Tuning a minibinder against a DUF86 protein

The target was a DUF86 domain-containing protein from Cytophagales, and the sequence used may represent a single domain of it. The binding site was a mostly helical surface on which hydrophobic side chains lay among charged and polar ones.

Target sequence: MKDPAILIRHVLDAIVRKEEYTKELTKVDFENNFLVQDAVLRNIILIDEAAKNIPEEFKQEHAVVEWRKIVGMRNKVVHEYFIIDVETVWNVVQRDLPQLKLTFSKLLNR

Starting minibinder, 89 residues: SPAARRLFDRMLKQARPYIAEQNLSPELARRALSDAERRIARHVAWIMQRRGSGGDASVGGLSDEQAERLLPDYLRDSIDLFLLEEAAQ

The two are predicted to dock like this:
Amino acid sequence: MKDPAILIRHVLDAIVRKEEYTKELTKVDFENNFLVQDAVLRNIILIDEAAKNIPEEFKQEHAVVEWRKIVGMRNKVVHEYFIIDVETVWNVVQRDLPQLKLTFSKLLNR
Amino acid sequence: SPAARRLFDRMLKQARPYIAEQNLSPELARRALSDAERRIARHVAWIMQRRGSGGDASVGGLSDEQAERLLPDYLRDSIDLFLLEEAAQ
Repeated sequence: MKDPAILIRHVLDAIVRKEEYTKELTKVDFENNFLVQDAVLRNIILIDEAAKNIPEEFKQEHAVVEWRKIVGMRNKVVHEYFIIDVETVWNVVQRDLPQLKLTFSKLLNR
Repeated sequence: SPAARRLFDRMLKQARPYIAEQNLSPELARRALSDAERRIARHVAWIMQRRGSGGDASVGGLSDEQAERLLPDYLRDSIDLFLLEEAAQ
């Protein structure tokens, strides 16, 4: 079982990596690029799995964080292996990942 | 194609040391590498298809160099996810 701080740092690092490749893209660019779509999707799945591995005690200590929303992130975007809601993935990139980055950065600082 | 083989080999060369750093059993390491190989092959095929169609070099707003840099990050995330899923079983 991994230290929560390590898992949180891992999530932050993954978000920062994906920001490098998405911040200059339009929605149309994203919709036409399977490589970026798949990379972001893997990142979302990784975030979901890492959040599931954070101990419940830690989550209770930091209950201001909406842990259920983070853990459920994968379910927003993946319905079937070959049917991915690309618009929802884009929205996760534009809205949810920046909020998660801010939230987890605060956790590591205090 | 030769270009596809070179890209595949470049990606695979990155995967082996990363998997080795995880200190896995020989069986788990082989499974992690096999999963990575399948995913590398899919991405290489997609890249070659876009290049081979005589298409725009600036596919999806990314240069070929940017796309190639993204593959190593994707690979690490994919290996991490594979291992996290295996540990949960």

Every structure and outcome described here was computed, and none was measured.

In the starting model, the binder met the target with its second helix, its third helix and the loop between them. From helix 2, binder His43 and Trp46 lay against the target stretch from Asn33 to Asp38. From helix 3, binder Leu70 rested on target Tyr21, Leu35 and Val36, binder Asp77 formed salt bridges with target Arg17 and Lys18, and binder Leu81 covered the area around target Ile45 and Leu46. A script chose the changes, and each mutant was built from and compared with the baseline, meaning the best design up to that point.

1. Asp56Gly/Leu70Ala was predicted to diminish binding. Binder Asp56, in the loop, had no lasting contact with the target, whereas Leu70 on helix 3 covered the hydrophobic patch of target Tyr21, Leu35 and Val36. The mutant could not be placed reliably, so its contacts were unknown. Alanine was plausibly too short to fill the patch, although a more flexible loop could also have contributed.

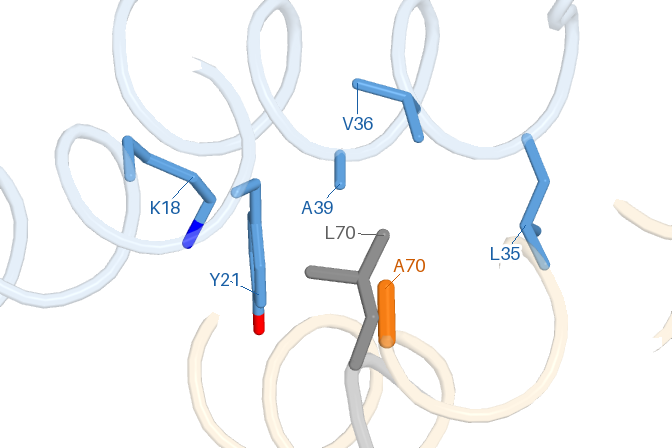
Leu70Ala is shown near target Tyr21, Leu35 and Val36, with the old side chain in gray, the new one in orange and target residues in blue. The close-ups each come from a single predicted structure, whose polar contacts are dashed; the text counts only contacts that most of the models share.

2. Gly61Ala/Asp77Glu was predicted to be damaging. Gly61 in the binder's loop had only grazed target Leu25 and Asp29, while Asp77 on helix 3 had paired with the positive charges of target Arg17 and Lys18. Glutamate keeps the negative charge but carries it farther out, which may have spoiled that pairing. With no dependable model of the complex, neither change could be singled out.

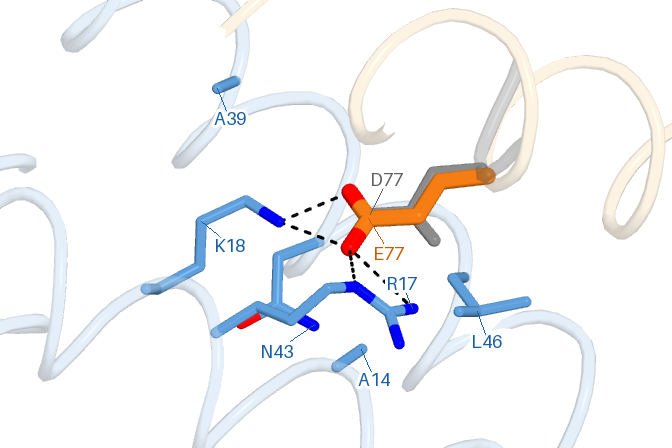
Asp77Glu is shown with target residues including Arg17, Lys18 and Leu46.

3. Arg50Phe was predicted to be tolerated, with no clear gain, and the starting design remained the baseline. Binder Arg50, on helix 2, had made only glancing contact with target Asn32, so there may have been little to lose. The mutant's placement was uncertain, leaving the role of the phenylalanine unresolved.

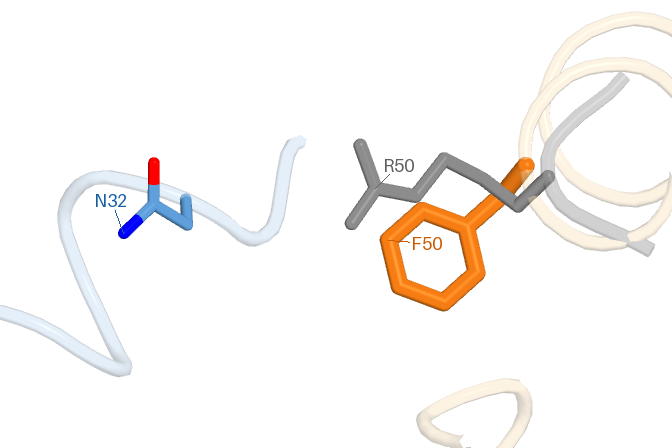
Arg50Phe is shown beside target Asn32, with the mutant overlaid on the earlier design's pose.

4. Gln14Ser left predicted binding about the same and was not kept. Neither glutamine nor serine at this helix 1 position held a contact with the target. Elsewhere, binder Arg50 gained a hydrogen bond to the backbone of target Asn32, without evident benefit.

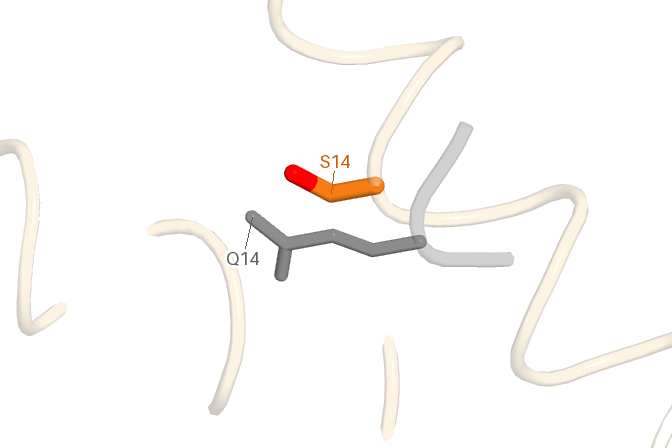
Gln14Ser is shown with no target residue near enough to draw.

5. Gly54Ser was predicted to be neutral, so the baseline stood. Binder position 54 lay toward the end of helix 2 and did not engage the target as either residue. A small polar side chain there apparently had little bearing on the interface.

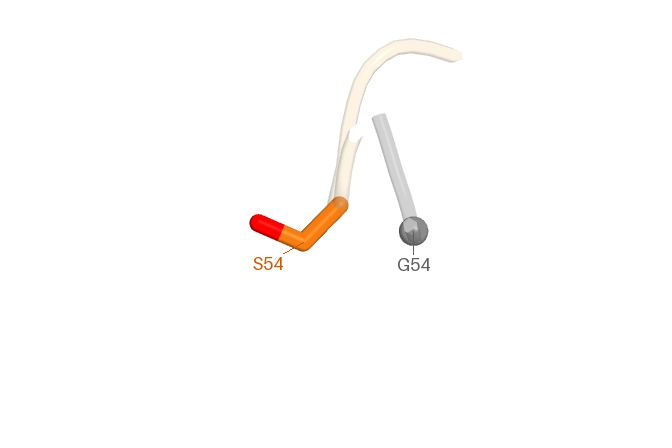
Gly54Ser is shown with the old binder overlaid on the new pose and no target residue nearby.

6. Leu70Glu was predicted to diminish binding, and no trustworthy arrangement of the complex emerged. The change put a carboxylate where the binder's leucine had nestled against target Tyr21, Leu35 and Val36. Burying a charge among such side chains is usually costly. As a lone change, it gave direct support to the idea that position 70 needed a hydrophobic residue.

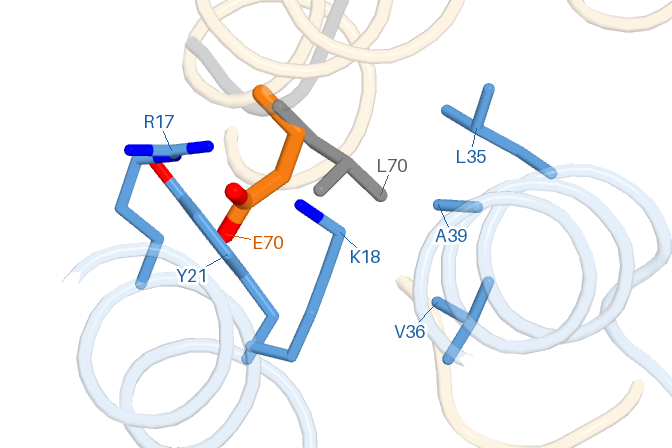
Leu70Glu is overlaid on the earlier design's pose, near target Tyr21, Leu35 and Val36.

7. For Arg76Asn/Ser78Tyr, both on helix 3, the predicted effect was damaging. Binder Arg76 had sat close to the like charge of target Arg17, and binder Ser78 had just brushed target Arg42. Asparagine should have eased the repulsion, but tyrosine added a large ring where space may have been limited. The mutant had no reliable pose, so crowding remained only a possible explanation.

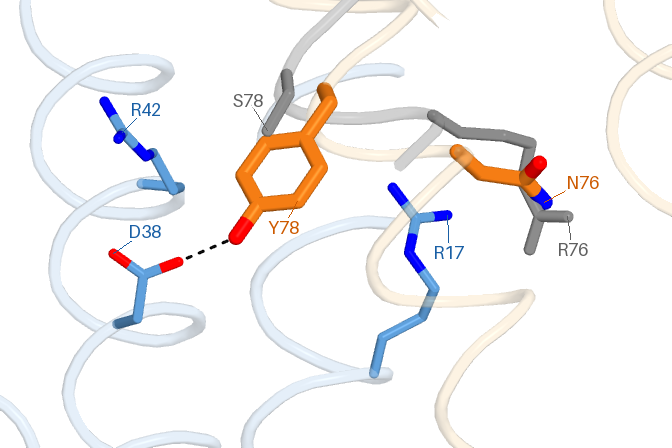
Arg76Asn and Ser78Tyr are shown with target Arg17, Asp38 and Arg42.

8. Asp73Phe/Ser78Trp was predicted to diminish binding, and its position on the target was uncertain. On helix 3, it removed an acidic residue that had lain against target Arg17 and put a bulky ring near target Arg42. Both mutants with an aromatic residue at binder position 78 had thus fared poorly, which suggested a tight space, though neither tested that change alone.

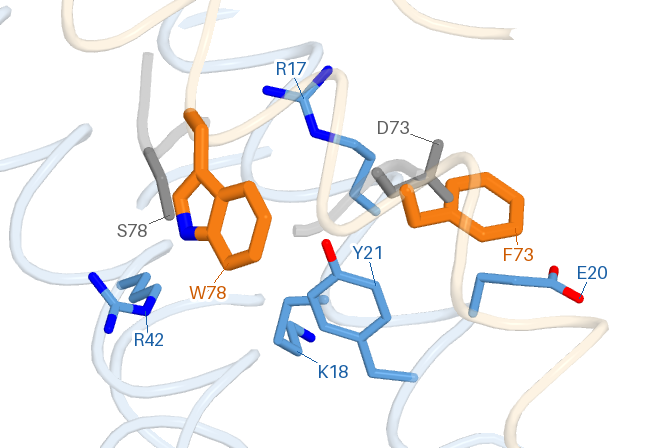
Asp73Phe and Ser78Trp are shown with target residues including Arg17, Tyr21 and Arg42.

9. Tyr74Ala was predicted to boost binding and became the baseline. The tyrosine on binder helix 3 had hydrogen-bonded to target Asp38 and pressed against target Asp38, Ala39 and Arg42, while alanine kept no steady contact. Binder Asp73 gained a salt bridge with target Arg17, and binder Val59 lost its backbone hydrogen bond to target Asn33. Despite its contacts, the large ring may have prevented the helix from settling comfortably.

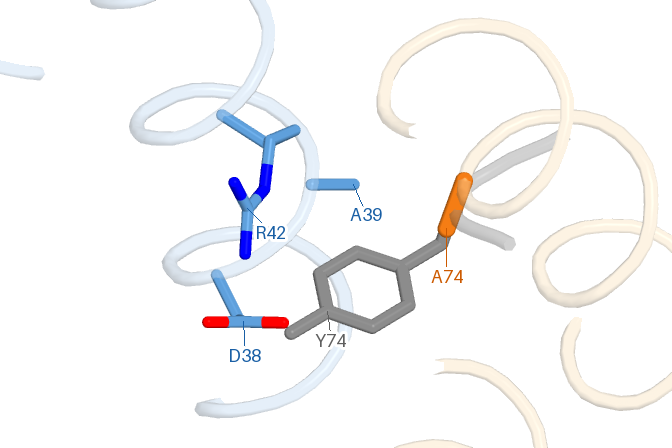
Tyr74Ala is shown with target Asp38, Ala39 and Arg42.

10. Arg39Lys/His43Lys was predicted to be severely damaging. In the baseline, Arg39 on binder helix 2 formed a salt bridge with target Asp38 and lay against target Arg42 despite their like charges, while binder His43 touched target Leu35. The mutant could not be positioned with confidence. Lysine offers a positive charge but lacks the flat groups of arginine and histidine, so shape may have mattered at either position.

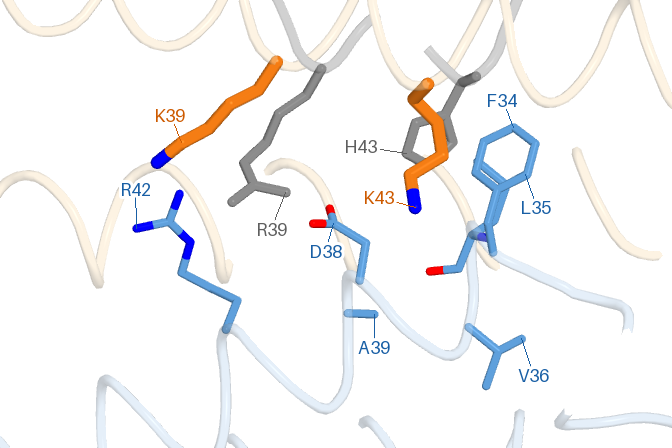
Arg39Lys and His43Lys are overlaid on the earlier design's pose, near target Leu35, Asp38 and Arg42.

11. Gly60Pro, in the binder's loop, was predicted to be advantageous and was carried forward. Proline retained the backbone hydrogen bond to target Asn33 and added packing against target Asp29, Asn32 and Asn33. Its ring probably stiffened the loop as well. Binder His43 gained contact with target Phe34 and a hydrogen bond to target Asp38, and binder Ile47 reached target Leu35, although binder Asp73 lost its hold on target Arg17.

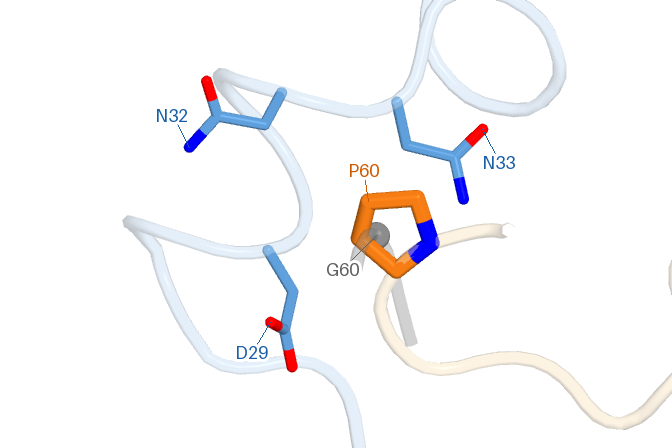
Gly60Pro is shown with target Asp29, Asn32 and Asn33.

12. Tyr18Phe/Leu70Val/Leu81Val was predicted to boost binding, and all three changes entered the baseline. Position 18, on helix 1, stayed off the interface. Binder Val70 still covered target Tyr21, Leu35 and Val36 but no longer reached Ala39, while binder Val81 kept target Ile45 and Leu46 and let go of Glu49. Valine thus preserved the main hydrophobic contacts with less bulk, though no single change could be credited. Among other shifts, the binder's own Arg42 formed a salt bridge with target Asp38 as binder His43 lost its hydrogen bond there.

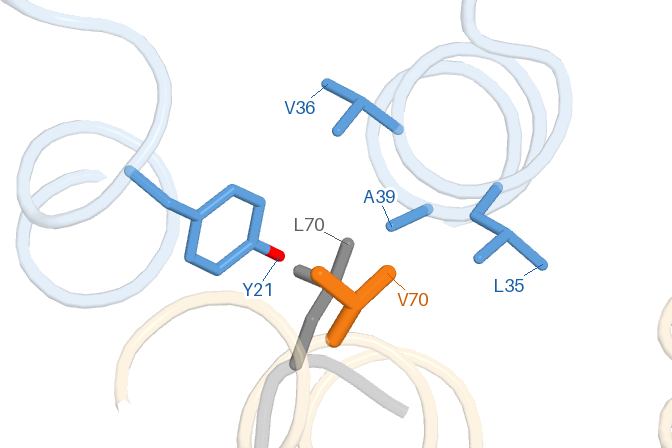
Leu70Val is shown with target Tyr21, Leu35, Val36 and Ala39.

13. Leu62Phe/Asp77Ser was predicted to diminish binding sharply. The binder shifted, and its loop residue 62 moved from target Tyr21 and Leu25 to Asn33 and Val36. At binder position 77, the salt bridges to target Arg17 and Lys18 gave way to a hydrogen bond with the backbone of target Asp38. Binder Pro60 also lost its backbone hydrogen bond to target Asn33, and new contacts elsewhere did not compensate. Losing the charged anchor was a likely cause, but the phenylalanine may have shared the blame.

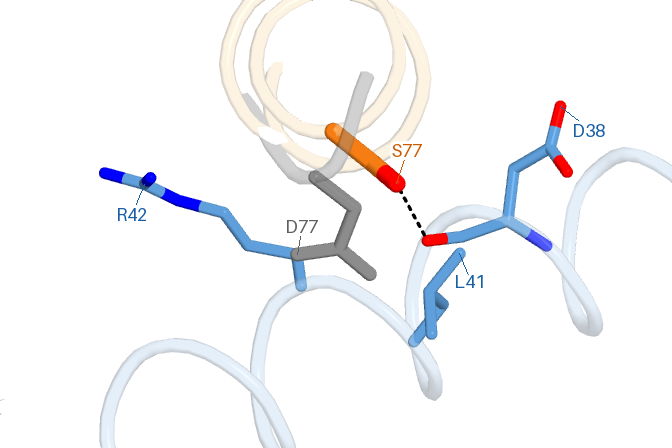
Asp77Ser is shown near target Asp38, Leu41 and Arg42, with the old binder overlaid on the new pose.

14. Arg51Phe/Ala74Val was predicted to be advantageous, and both changes were kept. Binder position 51, on helix 2, had no stable target contact before or after. Binder Ala74 had by then come to rest on target Ala39, and valine did the same, perhaps more snugly. Elsewhere, binder Met11 reached target Leu35, binder Trp46 traded target Asn33 for Asn32, and binder Arg50 hydrogen-bonded to that same Asn32. Binder Arg42 lost its salt bridge and binder His43 left target Leu35. These contacts did not reveal which change helped.

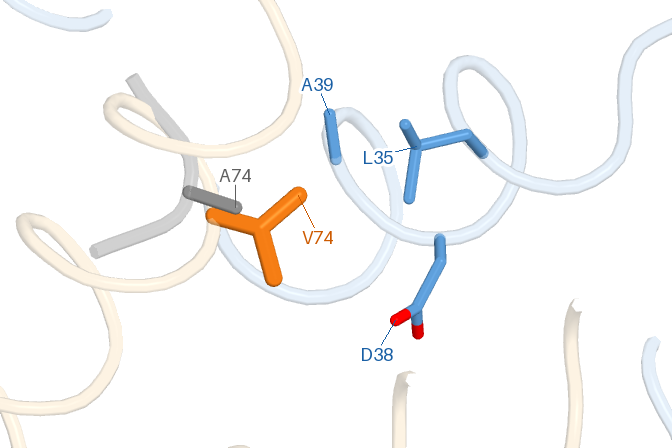
Ala74Val is shown with target Leu35, Asp38 and Ala39.

15. Met48Phe/Arg50Leu/Ser53Gln, all on helix 2, was predicted to be highly damaging. Binder positions 48 and 53 stayed out of steady contact, while Leu50 exchanged arginine's hydrogen bond to target Asn32 for packing against target Phe34. Binder Met11 and Gln66 both came away from target Leu35, and Gln66 lost a hydrogen bond to target Asn33. The bond from Arg50 may have mattered in this baseline, but Arg50Phe had been tolerated earlier, and the other changes could have disturbed the binder's own packing.

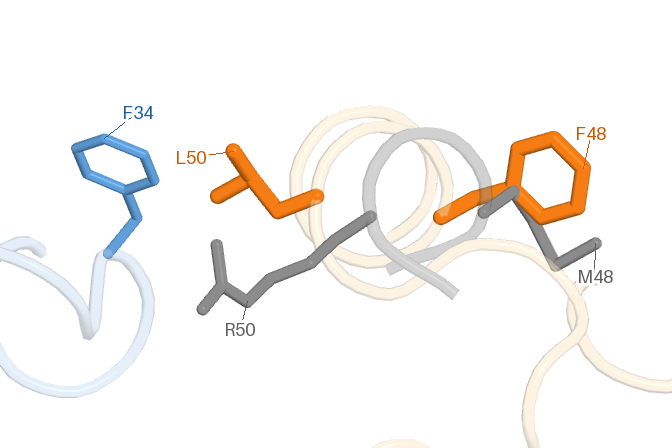
Met48Phe and Arg50Leu are shown with target Phe34, with the old binder overlaid on the new pose.

16. Gly54Ser, tried on the updated baseline, was predicted to be tolerated but brought no clear improvement and was not kept. As before, neither residue at this helix 2 position made a lasting contact with the target.

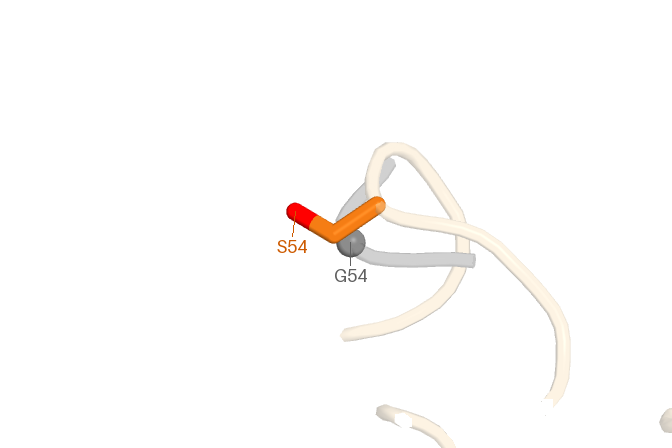
Gly54Ser is shown with no target residue close enough to include.

The best design was mutant 14, which carried Tyr18Phe/Arg51Phe/Gly60Pro/Leu70Val/Tyr74Val/Leu81Val relative to the start. It was predicted to bind far better than the starting design, and its interface was modelled with confidence.

Final sequence: SPAARRLFDRMLKQARPFIAEQNLSPELARRALSDAERRIARHVAWIMQRFGSGGDASVPGLSDEQAERVLPDVLRDSIDVFLLEEAAQ

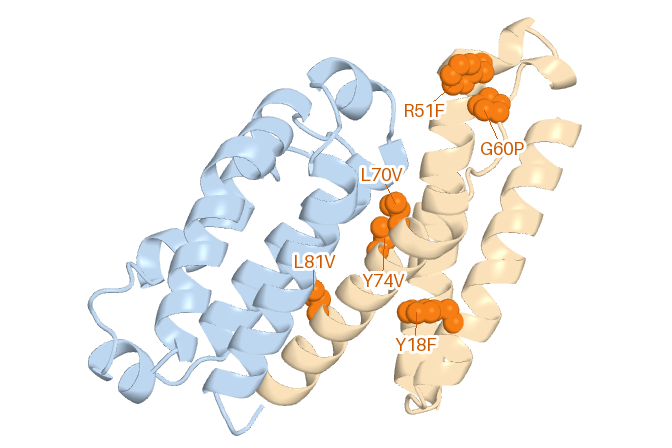
The final complex is shown with the target in pale blue, the binder in pale orange and the side chains that differ from the start as orange spheres.

The predictions favored a binder whose third helix carried most of the interface with compact hydrophobic side chains. Binder Val70 sat on target Tyr21, Leu35 and Val36, binder Val74 on target Ala39, and binder Val81 on target Ile45 and Leu46. Acidic residues complemented them, with binder Asp77 paired to target Arg17 and Lys18, binder Asp73 to target Arg17, and binder Asp80 hydrogen-bonded to target His10.

On helix 2, the favored design kept binder Arg39 against target Asp38, with binder Trp46 and Arg50 around target Asn32. Proline was preferred to glycine at loop position 60, although its direct contacts did not persist in the final model.

The clearest things to avoid, according to the predictions, were a negative charge at binder position 70 and a bulky tyrosine at 74. Evidence from combined changes also argued, less firmly, against alanine at 70, replacing Asp77 even with glutamate, aromatic rings at 78, lysines at 39 and 43, and altering 48, 50 and 53 together.